Researcher: A phenylalanine on a helix of bacterial archease sits in the site this antibody Fv faces.

The target sequence is MYRFLEHTADFKIQVIADSLEDLFKESVLALNEFLNPTLGGKTKEEEITLTSENLELLYIDFLSQILTKVYIEKMIFEAVDIKLDLEKNFLTAKLKGIEFKKITKDIKAVTYHQIKIENINGKYLGEFIIDV

The starting Fv is VH: QVQLQQSDAELVKPGASVKISCKASGYTLTALFAHWVKQKPEQGLEWIGYIDIDDGETKYNEKFKGKATLTADKSSSTAYMQLNSLTSEDSAVYFCKMFMQVYWGQGTTLTVSS VL: DIVMTQSQKFMSTSLGNRVSVTCKASQNVVFRLAWFQQKPGQSPKTLIYSTSHRLSGVPDRFTGSGSGTDFTLTINNVQSEDLAEYFCQQKFSYPLTFGGGTKLEIK

Computed backbone of the complex, before any changes:
């Protein structure tokens, strides 16, 4: 027997920004704040590219890829430059990473459940759920 | 949009204690870390500490250990700071900052006066 | 503890001018430096994180620069609403620490 159960420890994160690029950048900042790391000294620069079927999936795929890199590379990241091609649902991001010694809280996943990007009064609102 | 509502200004006597609250409202769905900051005009801004609203874990600036006690109520997304054994040195405006450290509360003015 | 120093406590300028507010850390804080604006009678407002990244809603006349220990907030084309006190904060290591502030007056 198996069941699908909802998480009791998930968090909904809301970000409001003046542009889609800023929405993506500030959403990465939100993940870093949640992780609450103790930082080391090493830094690096990386570039990532990705494509998805629509803007909202691109948003979650981007955040999920950042989260994966956090755990694989043992670094937190900030998106320095983001280029979006909305016709192709294509993203290029330049990242700066800082090594962490430890994190205070874990994020298991960024979920696609209840993703939302809306334009409200000339600003972009993004919402997503993290599973912890 | 997120708004942080702090409790009202307090006028108290030396030796008393006070408990200041900070509650996220509006579109805030999750507030995890509450940071507290003290501001005096001549001394600027000092970080007091943080509390993890979810599990109650705290971190304090050594200067405020014993003076400040941070607590939280997860069900209401409310952080509290209790200040003990008040003196005139504790007269200040106290701010909370929540989640993303982008949002500041409106501040709570504490006046300790004999 | 990392000491953050803003050597200019007070600055005066005219509308349209350019001003630079400086901040120096006692230790390398990499790029983990934020700038806040506090207008009279108001709570602080975050302008810039990670040295140079403007938060949404912050005018592009505000720019941040620097690295390691030396950081600058530059305000181009100063407007009357820029009358405020400006603080830096390092977010690299606990305890988090602030600069002493720089008060900007507009003639």
């Amino acid at each position: 027997m198996y069941r699908f159960l909802e998480h009791t420890a998930d968090f909904k994160i809301q970000v409001i920004a003046d542009s889609l690029e800023d929405l993506f950048k500030e959403s990465v900042l939100a993940l870093n704040e949640f992780l609450n790391p103790t930082l080391g000294g090493k830094t690096k620069e990386e570039e990532i590219t990705l494509t998805s079927e629509n803007l909202e999936l691109l948003y979650i795929d981007f955040l999920s890829q950042i989260l994966t890199k956090v755990y694989i590379e043992k670094m937190i990241f900030e998106a320095v430059d983001i280029k979006l091609d909305l016709e192709k649902n294509f993203l290029t991001a330049k990242l700066k990473g800082i090594e962490f010694k430890k994190i205070t809280k874990d994020i298991k996943a960024v979920t696609y459940h209840q993703i939302k990007i809306e334009n409200i009064n000339g600003k972009y609102l993004g919402e997503f759920i993290i599973d912890v | 949009q997120v708004q942080l509502q702090q409790s009202d200004a307090e006028l108290v006597k030396p030796g008393a204690s006070v408990k200041i609250s900070c509650k996220a409202s509006g579109y805030t769905l999750t507030a995890l870390f509450a940071h507290w900051v003290k501001q005096k005009p001549e001394q600027g801004l000092e970080w007091i500490g943080y509390i993890d609203i979810d599990d109650g874990e705290t971190k304090y600036n050594e200067k405020f250990k014993g003076k400040a006690t941070l607590t939280a109520d997860k069900s209401s997304s409310t952080a509290y700071m209790q200040l003990n054994s008040l003196t005139s040195e504790d007269s200040a405006v106290y701010f909370c900052k929540m989640f993303m450290q982008v949002y500041w509360g409106q501040g709570t003015t504490l006046t300790v006066s004999s | 503890d990392i000491v953050m120093t803003q050597s200019q406590k007070f600055m005066s300028t005219s509308l349209g001018n350019r001003v630079s507010v400086t901040c120096k850390a006692s230790q390398n804080v990499v790029f983990r430096l934020a700038w806040f604006q506090q207008k009279p009678g108001q709570s602080p407002k975050t302008l810039i994180y990670s040295t140079s990244h403007r938060l949404s809603g912050v005018p592009d006349r505000f720019t941040g620069s620097g690295s390691g220990t030396d950081f600058t907030l530059t305000i181009n084309n100063v407007q009357s609403e820029d009358l405020a006190e400006y603080f830096c904060q390092q977010k690299f290591s606990y305890p988090l620490t602030f600069g002493g502030g720089t008060k900007l007056e507009i003639k």

How does it dock?

Modeller: With each chain numbered sequentially, that phenylalanine is target F34. The heavy chain (HC) covers it along with F11 and K105, while the light chain (LC) reaches L39, E78 and I98. All structures and binding changes here are predictions and may be mistaken.

Researcher: HC F33, in CDR-H1, rests against target F34, N36 and K105. What does F33G do?

Modeller: Predicted binding is far weaker, and the complex has no reliable pose. Glycine removes the whole ring, which probably anchors this loop on the target.

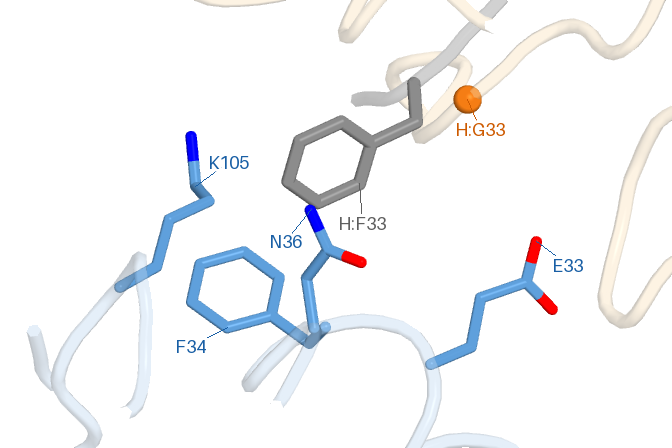
HC F33G near target F34, N36 and K105, with the old side chain gray, the new one orange and the target blue. These views use one predicted model apiece and draw its polar contacts as dashes; the description keeps to bonds found in a majority of the models.

Researcher: HC Y50 hydrogen-bonds to target N36, while LC Y49 and F92 touch target L29 and L39 respectively. What about HC Y50P with LC Y49F/F92L?

Modeller: That ranks far lower. Both LC replacements keep their partners, but proline loses the hydrogen bond and may distort CDR-H2. It is the likeliest culprit, though not isolated.

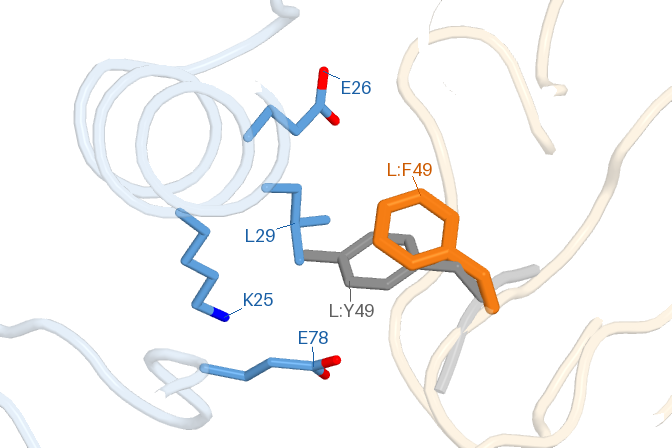
LC Y49F beside target E26, L29 and E78.

Researcher: Next is HC D54E/Q101F with LC F31W. HC D54 meets target F11 and K105, HC Q101 grazes E33, and LC F31 lies on E78, K96 and I98.

Modeller: Predicted affinity increases, making this the incumbent. LC W31 adds target T43, G97 and a hydrogen bond to E78. Its broader ring may outweigh the lost K105 salt bridge at HC E54, though the mutations share credit. HC F101 makes no lasting contact here.

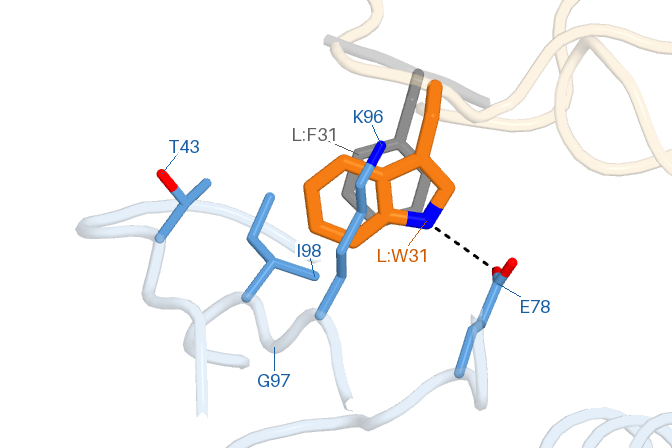
LC F31W among target T43, E78, K96, G97 and I98.

Researcher: And LC W31K, replacing that ring in CDR-L1?

Modeller: Computed binding goes down sharply. The ring's packing disappears and the lysine lands near target K96, so lost surface and charge repulsion probably both hurt.

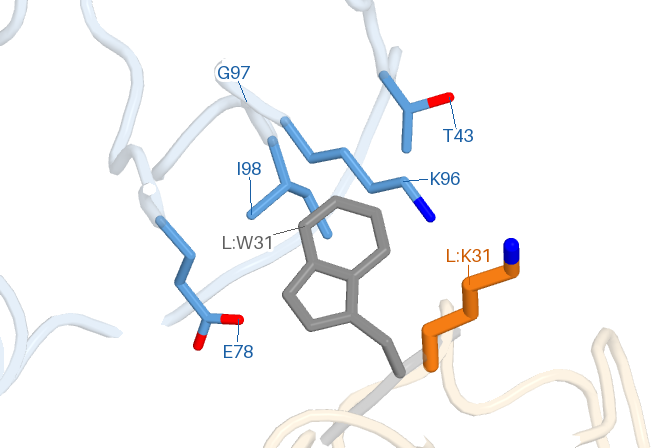
LC W31K near target E78, K96 and I98.

Researcher: How about HC L29M/F33V with LC W31Y? HC L29 has no stable contact, while the two rings cover target F34 and the K96 region.

Modeller: The variant ranks far lower and fails to dock convincingly. Losing HC F33 again is suspicious, but the tyrosine and methionine cannot be judged separately.

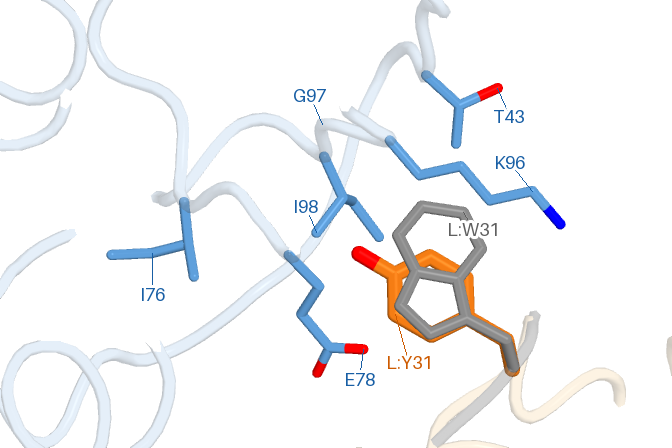
LC W31Y beside target E78, K96 and I98.

Researcher: HC Y27 brushes target Q14, LC S56 hydrogen-bonds to D18 and K123, and LC F92 touches L39 and I98. What follows from HC Y27A with LC S56E/F92W?

Modeller: Predicted affinity is essentially unchanged. LC E56 forms a salt bridge with target K123 but sits near the negative D18, so the charges may offset each other. LC W92 adds target G40, and HC A27 makes no steady contact.

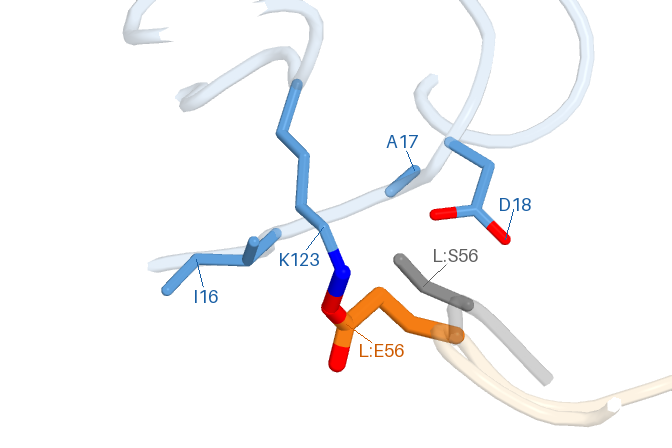
LC S56E near target A17, D18 and K123.

Researcher: In CDR-H3, HC M100 lies against target L29 and E33, with a backbone hydrogen bond to E33. What does M100L do?

Modeller: It ranks about level with the incumbent. Leucine preserves those contacts, suggesting that a similarly sized hydrophobic side chain serves equally well.

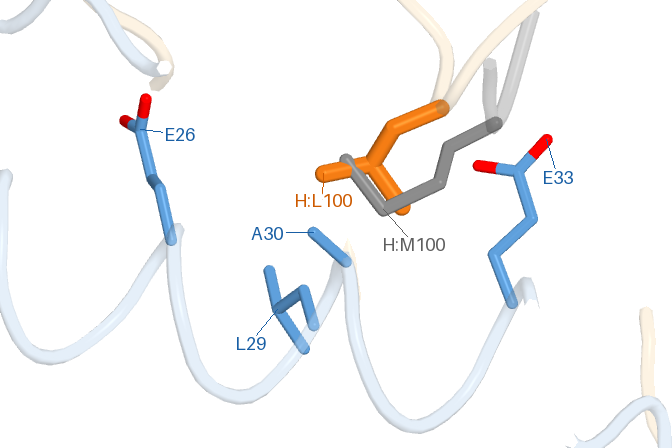
HC M100L beside target L29, A30 and E33.

Researcher: Consider HC L32A/F33V/F99Q. The first two old residues together cover target F11, F34, N36 and K105, and the third skims E33.

Modeller: Computed binding goes down. HC A32 loses contact and V33 only grazes target N36. HC A31 now touches the target's two phenylalanines and HC Q99 meets E33, but these apparently cannot replace the missing bulk.

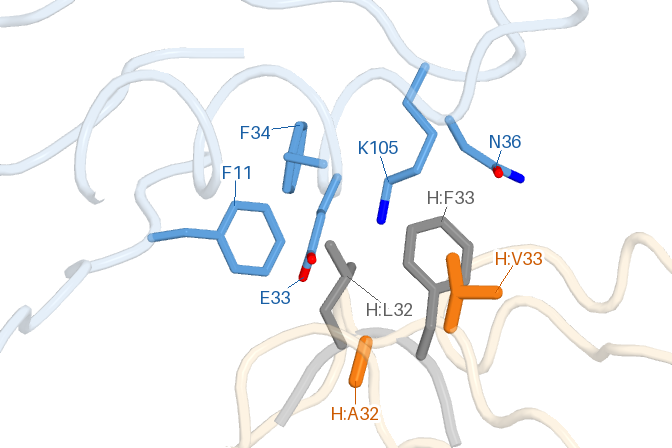
HC L32A/F33V facing target F11, F34, N36 and K105.

Researcher: What about LC H53N/K91R/F92Y? Currently H53 touches target K25, K91 just reaches L39, and F92 sits on L39 and I98.

Modeller: Predicted binding is stronger, and all three carry forward. LC N53 hydrogen-bonds to the backbone of target A79, Y92 retains the ring's packing, and R91 has no persistent contact. The new bond may help, but no variant separates the contributions.

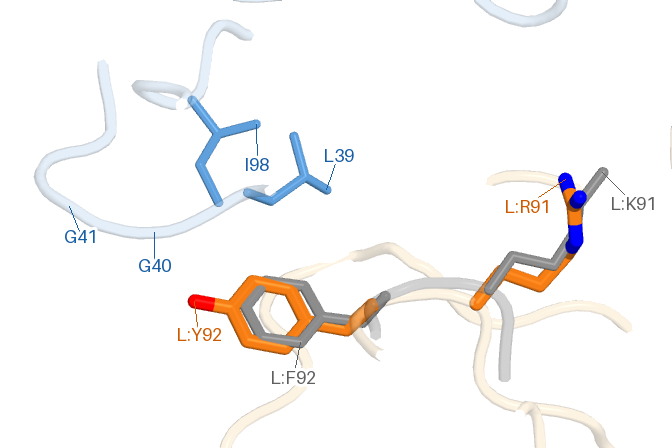
LC K91R/F92Y near target L39, G40 and I98.

Researcher: HC T28 touches target K12, HC F99 and M100 both meet E33, and M100 also touches L29. How does HC T28A/F99N/M100Y fare?

Modeller: Computed binding holds roughly steady, so the incumbent stays. HC A28 loses its contact, N99 bonds to the backbone of target E33, and Y100 shifts to target I13 and A30. This looks like an even exchange.

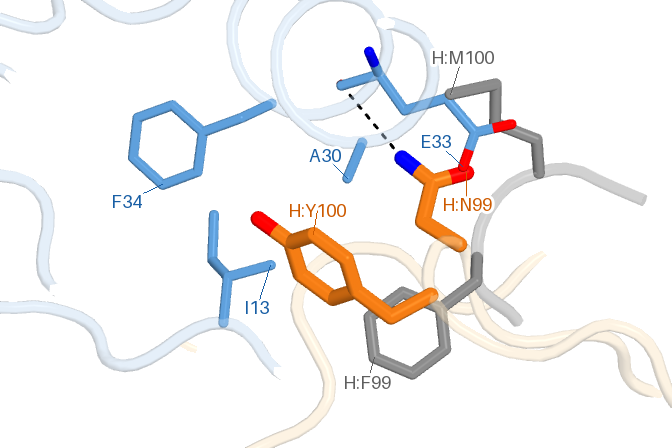
HC F99N/M100Y near target I13, A30 and E33, with the old binder overlaid on the new pose.

Researcher: LC S50, in CDR-L2, hydrogen-bonds to target E78. What happens with S50G?

Modeller: It ranks higher and becomes the incumbent. The glycine backbone bonds to target K96, and LC R91 gains a salt bridge with target E33, although LC W31 loses its bond to E78. Removing the side chain may let the interface settle more favorably.

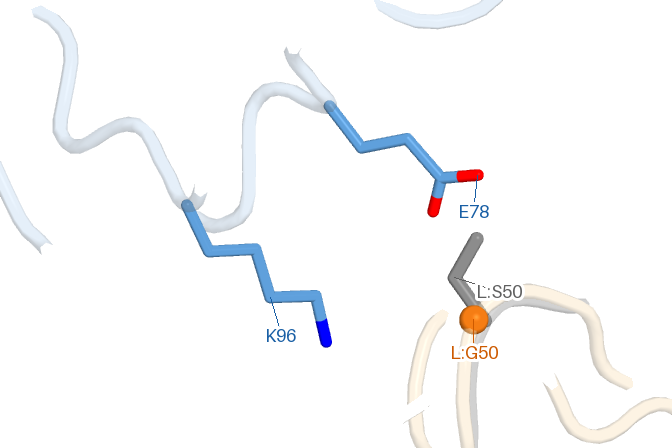
LC S50G beside target E78 and K96.

Researcher: Now take HC F99N/M100Y with LC G50S. HC F99 lacks a stable contact here, HC M100 touches target A30 and E33, and LC G50 has its K96 bond.

Modeller: Predicted affinity decreases. Both HC replacements make backbone bonds to target E33, and LC S50 and W31 regain their bonds to E78. The HC pair was part of a neutral variant earlier, so losing glycine is the likelier cause.

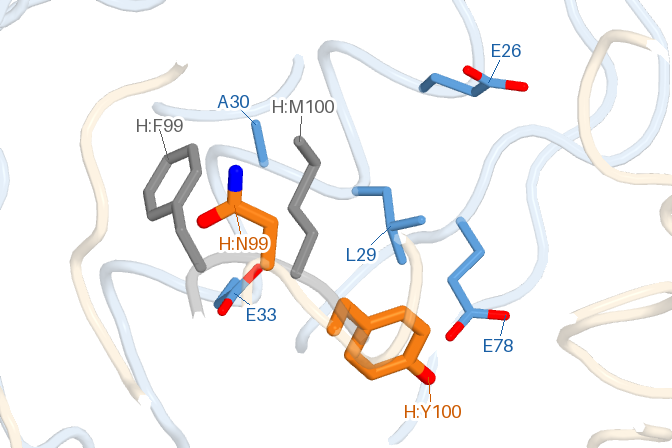
HC F99N/M100Y near target L29, A30 and E33.

Researcher: And HC F33I with LC G50R/Y94S? The old residues engage target F34, K96 and N36, respectively, among other contacts.

Modeller: Predicted binding is much weaker, with no dependable pose. Isoleucine may not replace the flat ring, arginine may crowd target K96, and serine may fall short of N36. Their effects cannot be untangled.

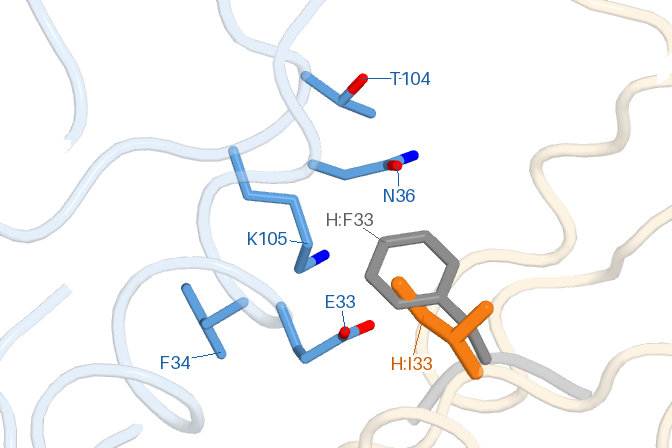
HC F33I near target F34, N36 and K105, with the variant overlaid on the earlier design's pose.

Researcher: HC T28 now makes no steady contact, LC Y49 rests on target L29 and E78, and LC L55 touches E26. What about HC T28L with LC Y49R/L55D?

Modeller: Computed binding goes down steeply. HC L28 reaches target K12, and LC R49 pairs with target E26, but LC D55 puts a negative charge beside that same glutamate. Repulsion and lost ring packing probably outweigh the salt bridge.

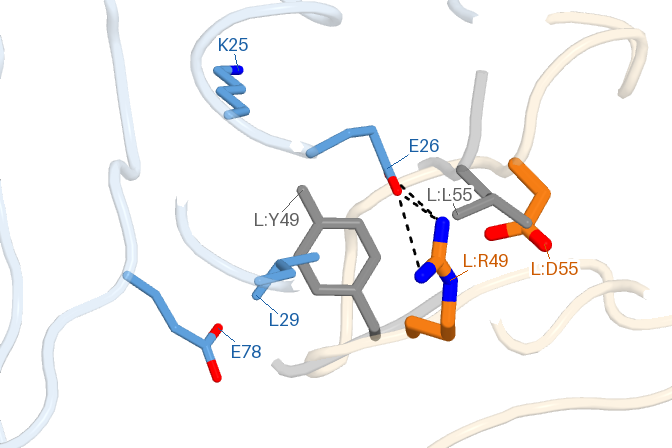
LC Y49R/L55D near target E26, L29 and E78.

Researcher: Which design is best overall?

Modeller: The one with HC D54E/Q101F and LC F31W/S50G/H53N/K91R/F92Y, which ranks far higher than the start and has a confidently predicted interface.

Its sequence is VH: QVQLQQSDAELVKPGASVKISCKASGYTLTALFAHWVKQKPEQGLEWIGYIDIEDGETKYNEKFKGKATLTADKSSSTAYMQLNSLTSEDSAVYFCKMFMFVYWGQGTTLTVSS VL: DIVMTQSQKFMSTSLGNRVSVTCKASQNVVWRLAWFQQKPGQSPKTLIYGTSNRLSGVPDRFTGSGSGTDFTLTINNVQSEDLAEYFCQQRYSYPLTFGGGTKLEIK

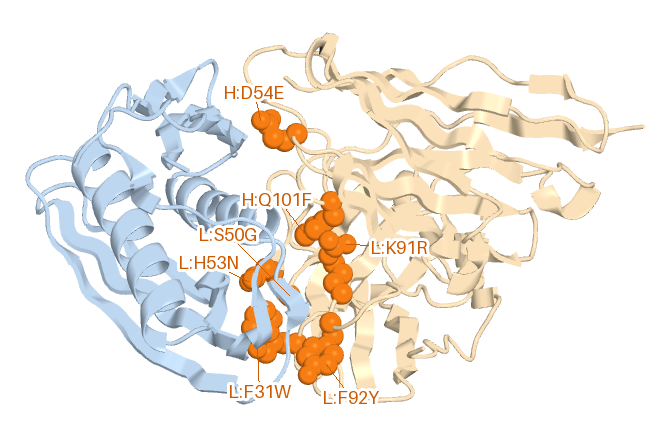
The final complex, with the target pale blue, the binder pale orange and side chains that differ from the start as orange spheres.

Researcher: What does this target want from a binder?

Modeller: The predictions favor hydrophobic bulk at HC L32 and a ring at HC F33, over target F11, F34 and K105. They also favor a broad aromatic at LC 31 against target K96 and I98, with glycine at LC 50. Around these, the best model keeps rings at LC 49 and 92, tyrosines at HC 50 and LC 94 bonding to target N36, and salt bridges from HC D52, LC R32 and LC R91 to target K105, E78 and E33, respectively. HC 100 accepts methionine or leucine. The predictions argue against shrinking HC F33, placing positive charge beside target K96 and, less certainly, placing negative charge beside target E26.